User: What surface does this minibinder cover on its target, a MerR family transcriptional regulator from Saccharopolyspora shandongensis?

Target: MSEDLIPIGVAAQRCGLAVSALRYWEERGLIRSVRNGSGHRCYDPGQLRRIALVRILRDTCMFRLDEIAVVLRGDAPGQRWMDVVEQRLAAIRAEQERLARAERCLGPFLTCTRDHPAEECPCLRDEIDRQLDEGAWTSDPLWTEIA

Starting binder: STEAEEDAAISAFLKMVAEHGSEEMAEQVMQLTEDDDLEVAKMYVEYMAAGGDVQEFVKFIFNKMAEILERKRQ

This is the structural model for those sequences.
């Protein structure tokens, strides 16, 4: 049992994390350490796997720590942890759409031959005029929409 | 011992961050070294011992941690 314990410094190194992150995750209730005979924080293999999972959920899946806590606890009856996953996935998809619109906005800029595009580009001027005239602050520039 | 006092100070600081800090502040804390953890924890303990307002400390320490993390970049 105690021979399976991994000191916090080794756990951090193996998982590519700062020791401070592991201490904070413990304070947030995401992981648990035990103290060895010298008083140092250590983790059993189950907690080491949990640390690795928390890292994946945070760094790859973009979860907030409070969302990770829900996933780790699992549900009370129902599928509340799956709701958190669905909400995170929806947020990722919305961000993908937002980034795609930004990319479409910038692409035409690379084809501009003007020295001062803010003042000289007809397409940009026309779109700005449209938004000012129509109160179109509720919509993106027309060229950024996906057909 | 001194080590126990330091561990207690860091734990108190992290609890304050968990209770009063933003997600951005939590991200800063997770990047600090152990020496930096101790530095900011001592500031917290001293500030609260002097009767300081936790919300004012949160604003101060957010900027201080940003400075610490920026120094690490070359």
């Amino acid at each position: 049992m105690s021979e399976d314990l991994i000191p916090i410094g080794v756990a951090a190194q193996r998982c590519g994390l700062a020791v401070s992150a592991l201490r904070y995750w413990e304070e947030r209730g995401l992981i648990r350490s035990v103290r060895n005979g010298s008083g140092h924080r250590c983790y059993d293999p189950g907690q080491l796997r949990r640390i690795a999972l928390v890292r994946i959920l945070r760094d790859t899946c973009m979860f907030r720590l409070d969302e990770i806590a829900v996933v780790l606890r699992g549900d009370a009856p129902g599928q509340r942890w799956m709701d958190v996953v669905e909400q995170r996935l929806a947020a990722i998809r919305a961000e993908q759409e937002r980034l795609a619109r930004a990319e479409r906005c910038l692409g035409p800029f690379l084809t501009c031959t003007r020295d001062h595009p803010a003042e000289e580009c007809p397409c940009l001027r026309d779109e700005i005029d449209r938004q000012l005239d129509e109160g179109a602050w509720t919509s993106d520039p027309l060229w950024t929409e996906i057909a | 011992s001194t080590e126990a006092e330091e561990d207690a100070a860091i734990s108190a600081f992290l609890k304050m961050v968990a209770e009063h800090g933003s997600e951005e502040m939590a991200e800063q804390v997770m990047q600090l070294t152990e020496d930096d953890d101790l530095e900011v924890a001592k500031m917290y303990v001293e500030y609260m011992a002097a009767g300081g307002d936790v919300q004012e400390f949160v604003k101060f320490i957010f900027n201080k941690m940003a400075e610490i993390l920026e120094r690490k970049r070359q």

Reply: It covers a mostly helical surface, where the target's Ala21, Tyr24, Trp25 and Leu65 form a hydrophobic patch, with charged residues such as Arg23, Glu27, Arg35, Arg41 and Arg58 nearby. All structures and effects on binding here are computed, and none is measured.

User: What happens in the first round, with Glu23Asp and Met30Leu?

Reply: The binder's Glu23 forms a salt bridge with target Arg64, and its Met30 rests on the hydrophobic patch. The pair ranks lower than the start. No reliable pose emerges; the shorter side chains may fail to reach their partners.

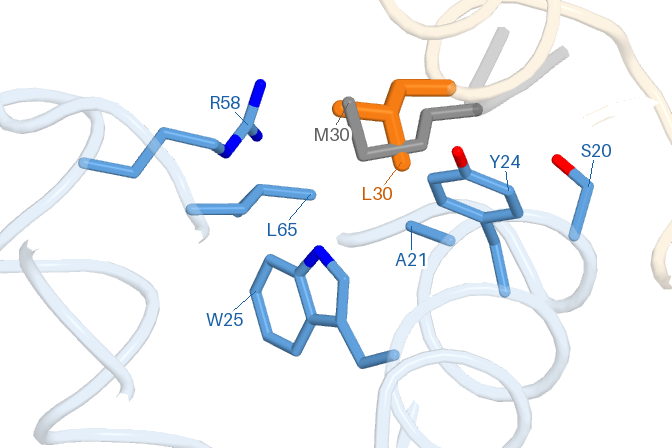
Met30Leu is shown near target Tyr24, Trp25 and Leu65, with the old side chain gray, the new one orange and target residues blue. Each close-up shows one of several predicted models, with close polar atoms joined by dashes; the text counts only contacts that most of the models share.

User: And Ala26Met with Met30Phe?

Reply: Both sit in helix 2, touching target Tyr24. This variant scores far below the start. Its placement is uncertain, though the added bulk could crowd the patch.

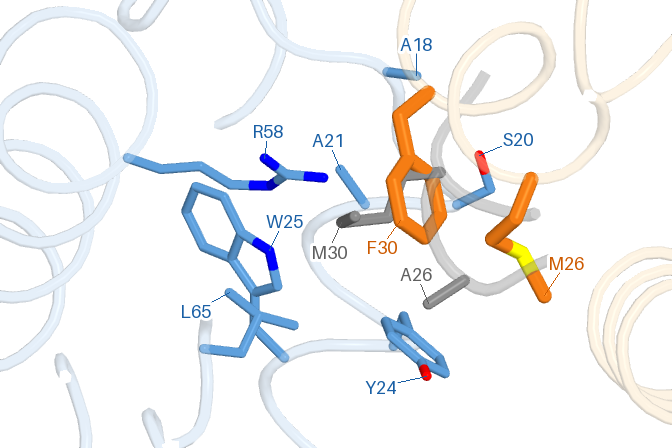
Met30Phe and Ala26Met appear with target Tyr24 and Trp25.

User: What about Ala18His?

Reply: Ala18, in helix 1, only grazes the target's Tyr24, Glu27 and Arg28. The substitution ranks far worse, with no dependable pose to explain why.

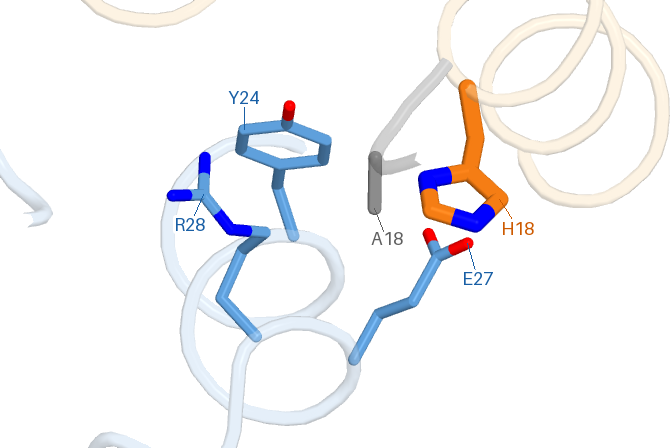
Ala18His is drawn beside target Tyr24, Glu27 and Arg28.

User: How does Glu34Leu fare?

Reply: Glu34, in helix 3, lies against target Val19. Leucine ranks far lower and leaves the pose unresolved. A hydrophobic neighbor alone seems a poor guide to what fits here.

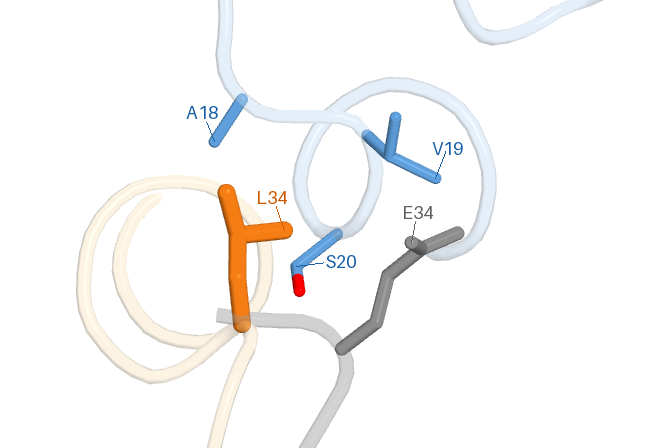
Glu34Leu is laid onto the earlier pose near target Val19.

User: And Asp7Leu with Lys15Tyr?

Reply: In helix 1, Asp7 forms salt bridges with the target's Arg23, Arg35 and Arg41, while Lys15 touches target Glu27. Predicted binding is far weaker, with no trustworthy pose. Losing the acid beside those arginines is a plausible cause, but neither substitution is tested alone.

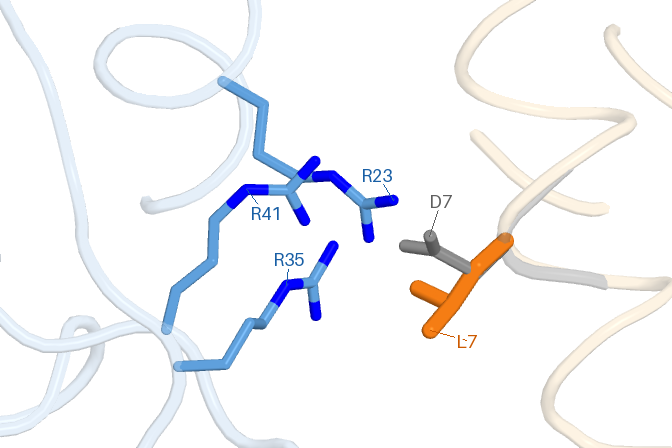
Asp7Leu is overlaid on the earlier pose with target Arg23, Arg35 and Arg41.

User: What do Glu27Arg and Glu34Gln do?

Reply: The binder's Glu27 pairs with target Arg58, and its Glu34 touches target Val19. The variant ranks far worse than the start, still the running best. It cannot be placed confidently; repulsion from target Arg58 may contribute.

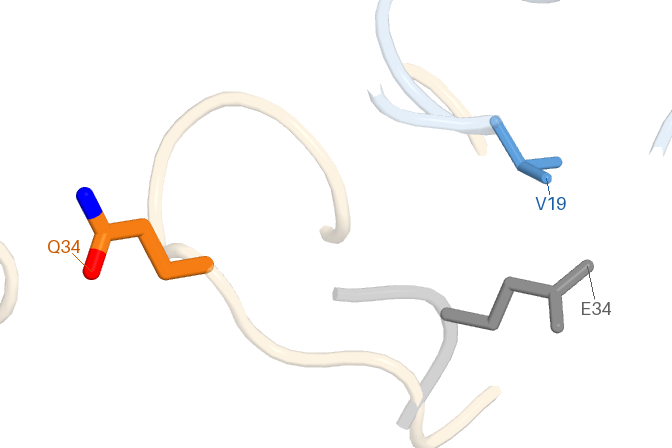
Glu34Gln is superimposed on the earlier pose beside target Val19.

User: What about Ser11Asp?

Reply: Ser11, in helix 1, hardly reaches the target's Arg23, Glu27 and Arg41. This design ranks higher and becomes the running best. Asp11 forms salt bridges with target Arg23, Arg35 and Arg41, suggesting that this positive cluster has room for another acid, a helical turn from Asp7. Binder Asp7 also gains a backbone hydrogen bond with target Arg23, while binder Glu23 stops resting against target Arg64.

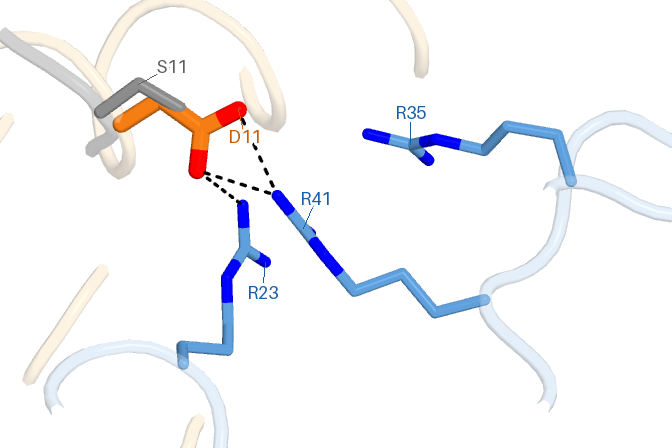
Ser11Asp is shown with target Arg23, Arg35 and Arg41.

User: With Asp11 carried forward, what about Ala18His and Thr33Ser?

Reply: Ala18 skims the target's Tyr24, Glu27 and Arg28, and the loop residue Thr33 brushes target Ser20. The pair scores above the running best, and both substitutions are kept. His18 hydrogen-bonds to target Glu27 and lies against it and Arg28. Ser33 remains peripheral, and binder Val29 loses contact with target Tyr24.

The histidine contacts may help, but Ala18His alone ranks far worse on the starting design. Any benefit may therefore depend on Asp11 or Ser33.

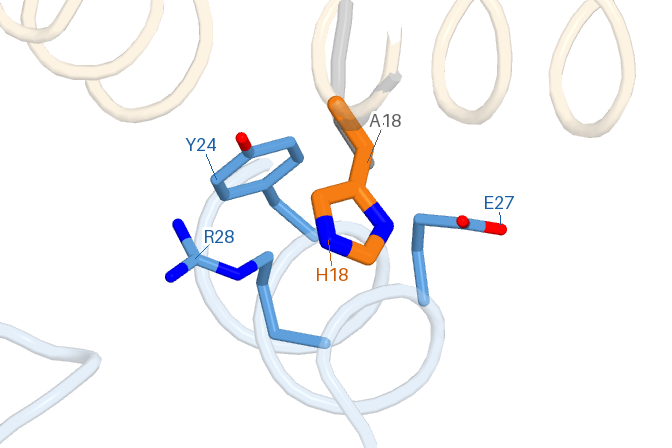
Ala18His appears beside target Tyr24, Glu27 and Arg28.

User: How does Ile10Val compare?

Reply: Ile10, in helix 1, leans on target Arg23. Valine ranks about the same and is not adopted. It keeps that contact, so the extra carbon seems dispensable.

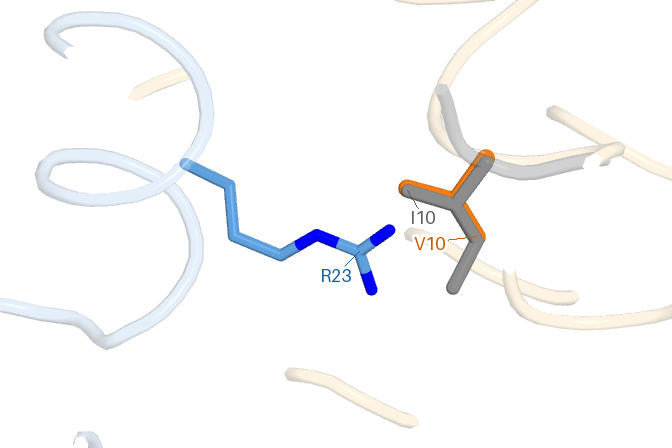
Ile10Val is drawn against target Arg23.

User: And Met25Ala?

Reply: Met25, in helix 2, has no consistent contact with the target. The variant scores level with the running best, which stays. Ala25 has none either, probably explaining the tie, although binder His18 gains contact with target Tyr24.

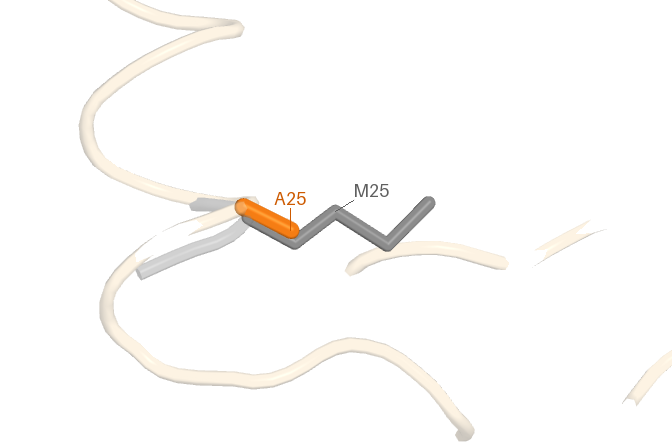
Met25Ala is shown with no target residue close enough to draw.

User: What happens with His18Ala and Glu34Asp?

Reply: His18 engages the target's Glu27 and Arg28, and Glu34 touches target Val19. This pair is predicted to bind far more weakly. Asp34 keeps the Val19 contact, but Ala18 scarcely reaches the target. Binder Asp7 loses its backbone hydrogen bond with target Arg23 and its salt bridge with Arg41, and binder Asp11 loses its bridge to Arg23, though binder Val29 gains a backbone hydrogen bond to target Ser20. Removing histidine may unsettle helix 1, but Glu34Asp could also be responsible.

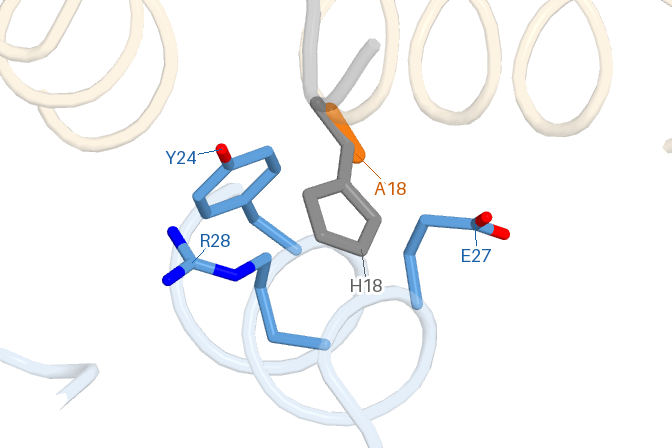
His18Ala is shown near target Tyr24, Glu27 and Arg28.

User: What about Glu67Gly?

Reply: Glu67, in helix 4, makes no lasting target contact. The ranking is essentially unchanged, so the running best stands. Glycine makes none either, and its flexibility appears tolerated here.

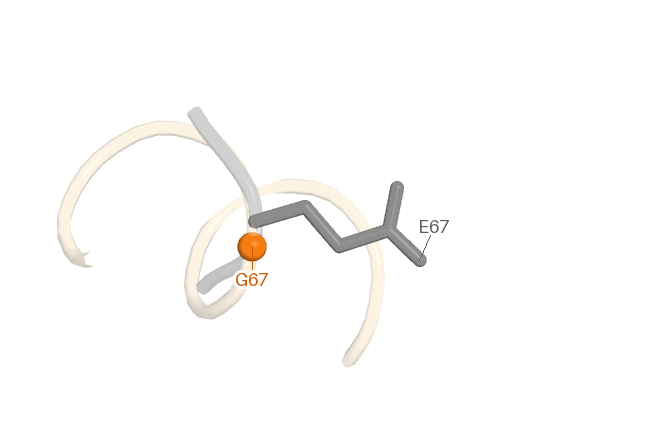
Glu67Gly appears without nearby target residues.

User: And Ile10Met?

Reply: The isoleucine rests on target Arg23. Methionine ranks far lower. It still touches Arg23, but contacts vanish between binder Leu14 and target Glu27, and between binder Met30 and target Leu65. The backbone hydrogen bond to target Ser20 moves from binder Leu32 to Val29. Since valine is tolerated, the longer, unbranched chain probably shifts how the binder sits.

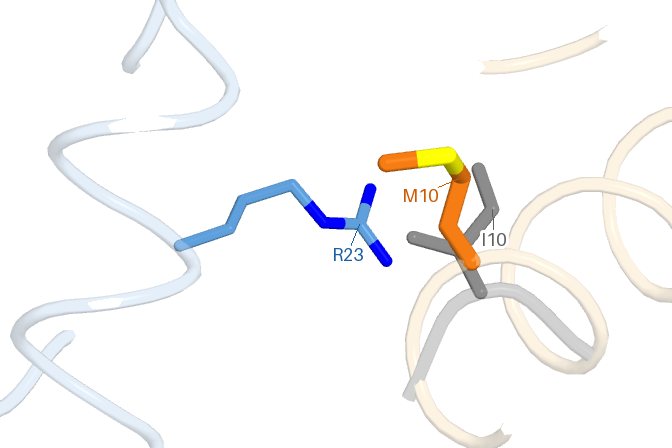
Ile10Met is drawn beside target Arg23.

User: How does His18Arg fare?

Reply: His18 hydrogen-bonds to target Glu27 and touches target Arg28. Arginine scores below the running best. It touches both and forms a salt bridge with that glutamate, while binder Met30 loses contact with target Arg58. Its length, or its positive charge near Arg28, may outweigh the new bridge.

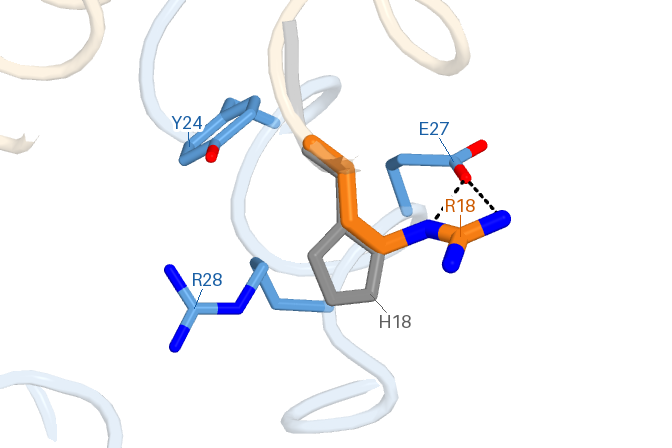
His18Arg appears with target Tyr24, Glu27 and Arg28.

User: What about Gln28Leu with Ala50Lys?

Reply: Neither Gln28, in helix 2, nor Ala50, in helix 3, steadily touches the target. The pair ranks about the same and is not carried forward. The new side chains also stay out of the interface, which likely explains the result.

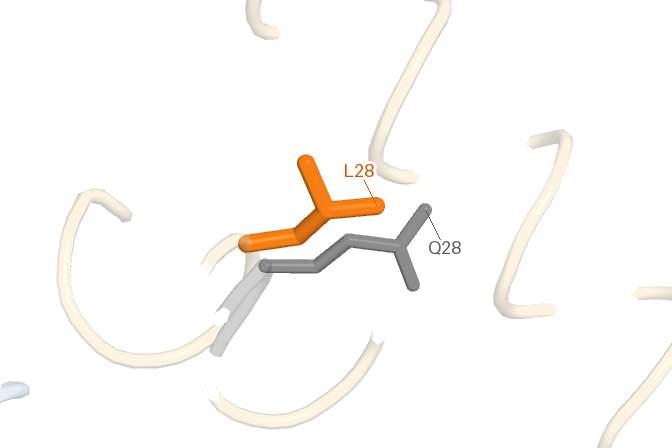
Gln28Leu is shown with no target residue in range.

User: And Gln28Leu with Glu67Gly?

Reply: Both original binder residues lack stable target contacts. This round scores on a par with the running best, which is retained. The replacements gain none, so these positions seem to matter little to the interface.

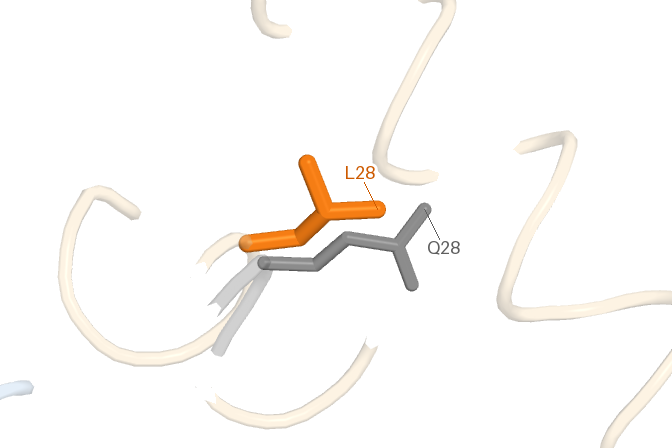
Gln28Leu is drawn without target neighbors.

User: Which design is best overall?

Reply: The one carrying Ser11Asp, Ala18His and Thr33Ser ranks far better than the start, and its interface is confidently predicted.

Final binder: STEAEEDAAIDAFLKMVHEHGSEEMAEQVMQLSEDDDLEVAKMYVEYMAAGGDVQEFVKFIFNKMAEILERKRQ

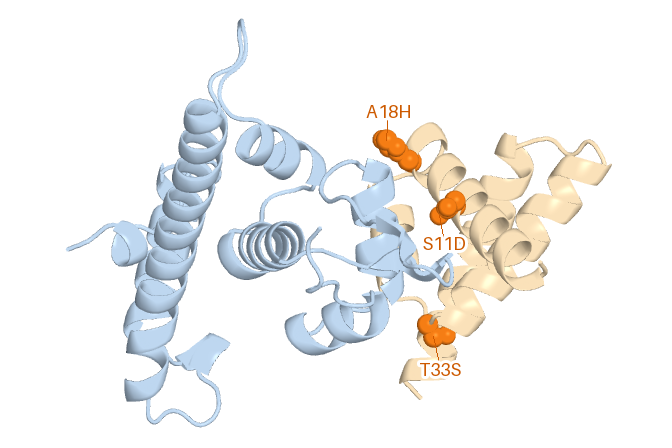
The whole complex shows the target in pale blue, the binder in pale orange and the side chains that differ from the start as orange spheres.

User: What does this target want from a binder?

Reply: The predictions favor acids at binder positions 7 and 11, facing the target's Arg23, Arg35 and Arg41, with a compact, branched isoleucine or valine at 10. At 18 they prefer histidine to arginine against target Glu27 and Arg28, at least alongside Asp11 and Ser33.

In the favored design, binder Leu14, Val17 and Ala26 surround target Tyr24, and flexible Met30 covers the hydrophobic patch. Binder Glu27 pairs with target Arg58, binder Glu34 lies on target Val19, and binder Leu32 and Asp37 hydrogen-bond to target Ser20, the former through a backbone bond. Of these, only Glu34 is tested alone.

The predictions argue against methionine at 10 and leucine at 34. Less certainly, because the substitutions come in pairs, they discourage removing the acids at 7 and 27, enlarging 26 or replacing Met30. The substitutions tried outside the interface make little predicted difference.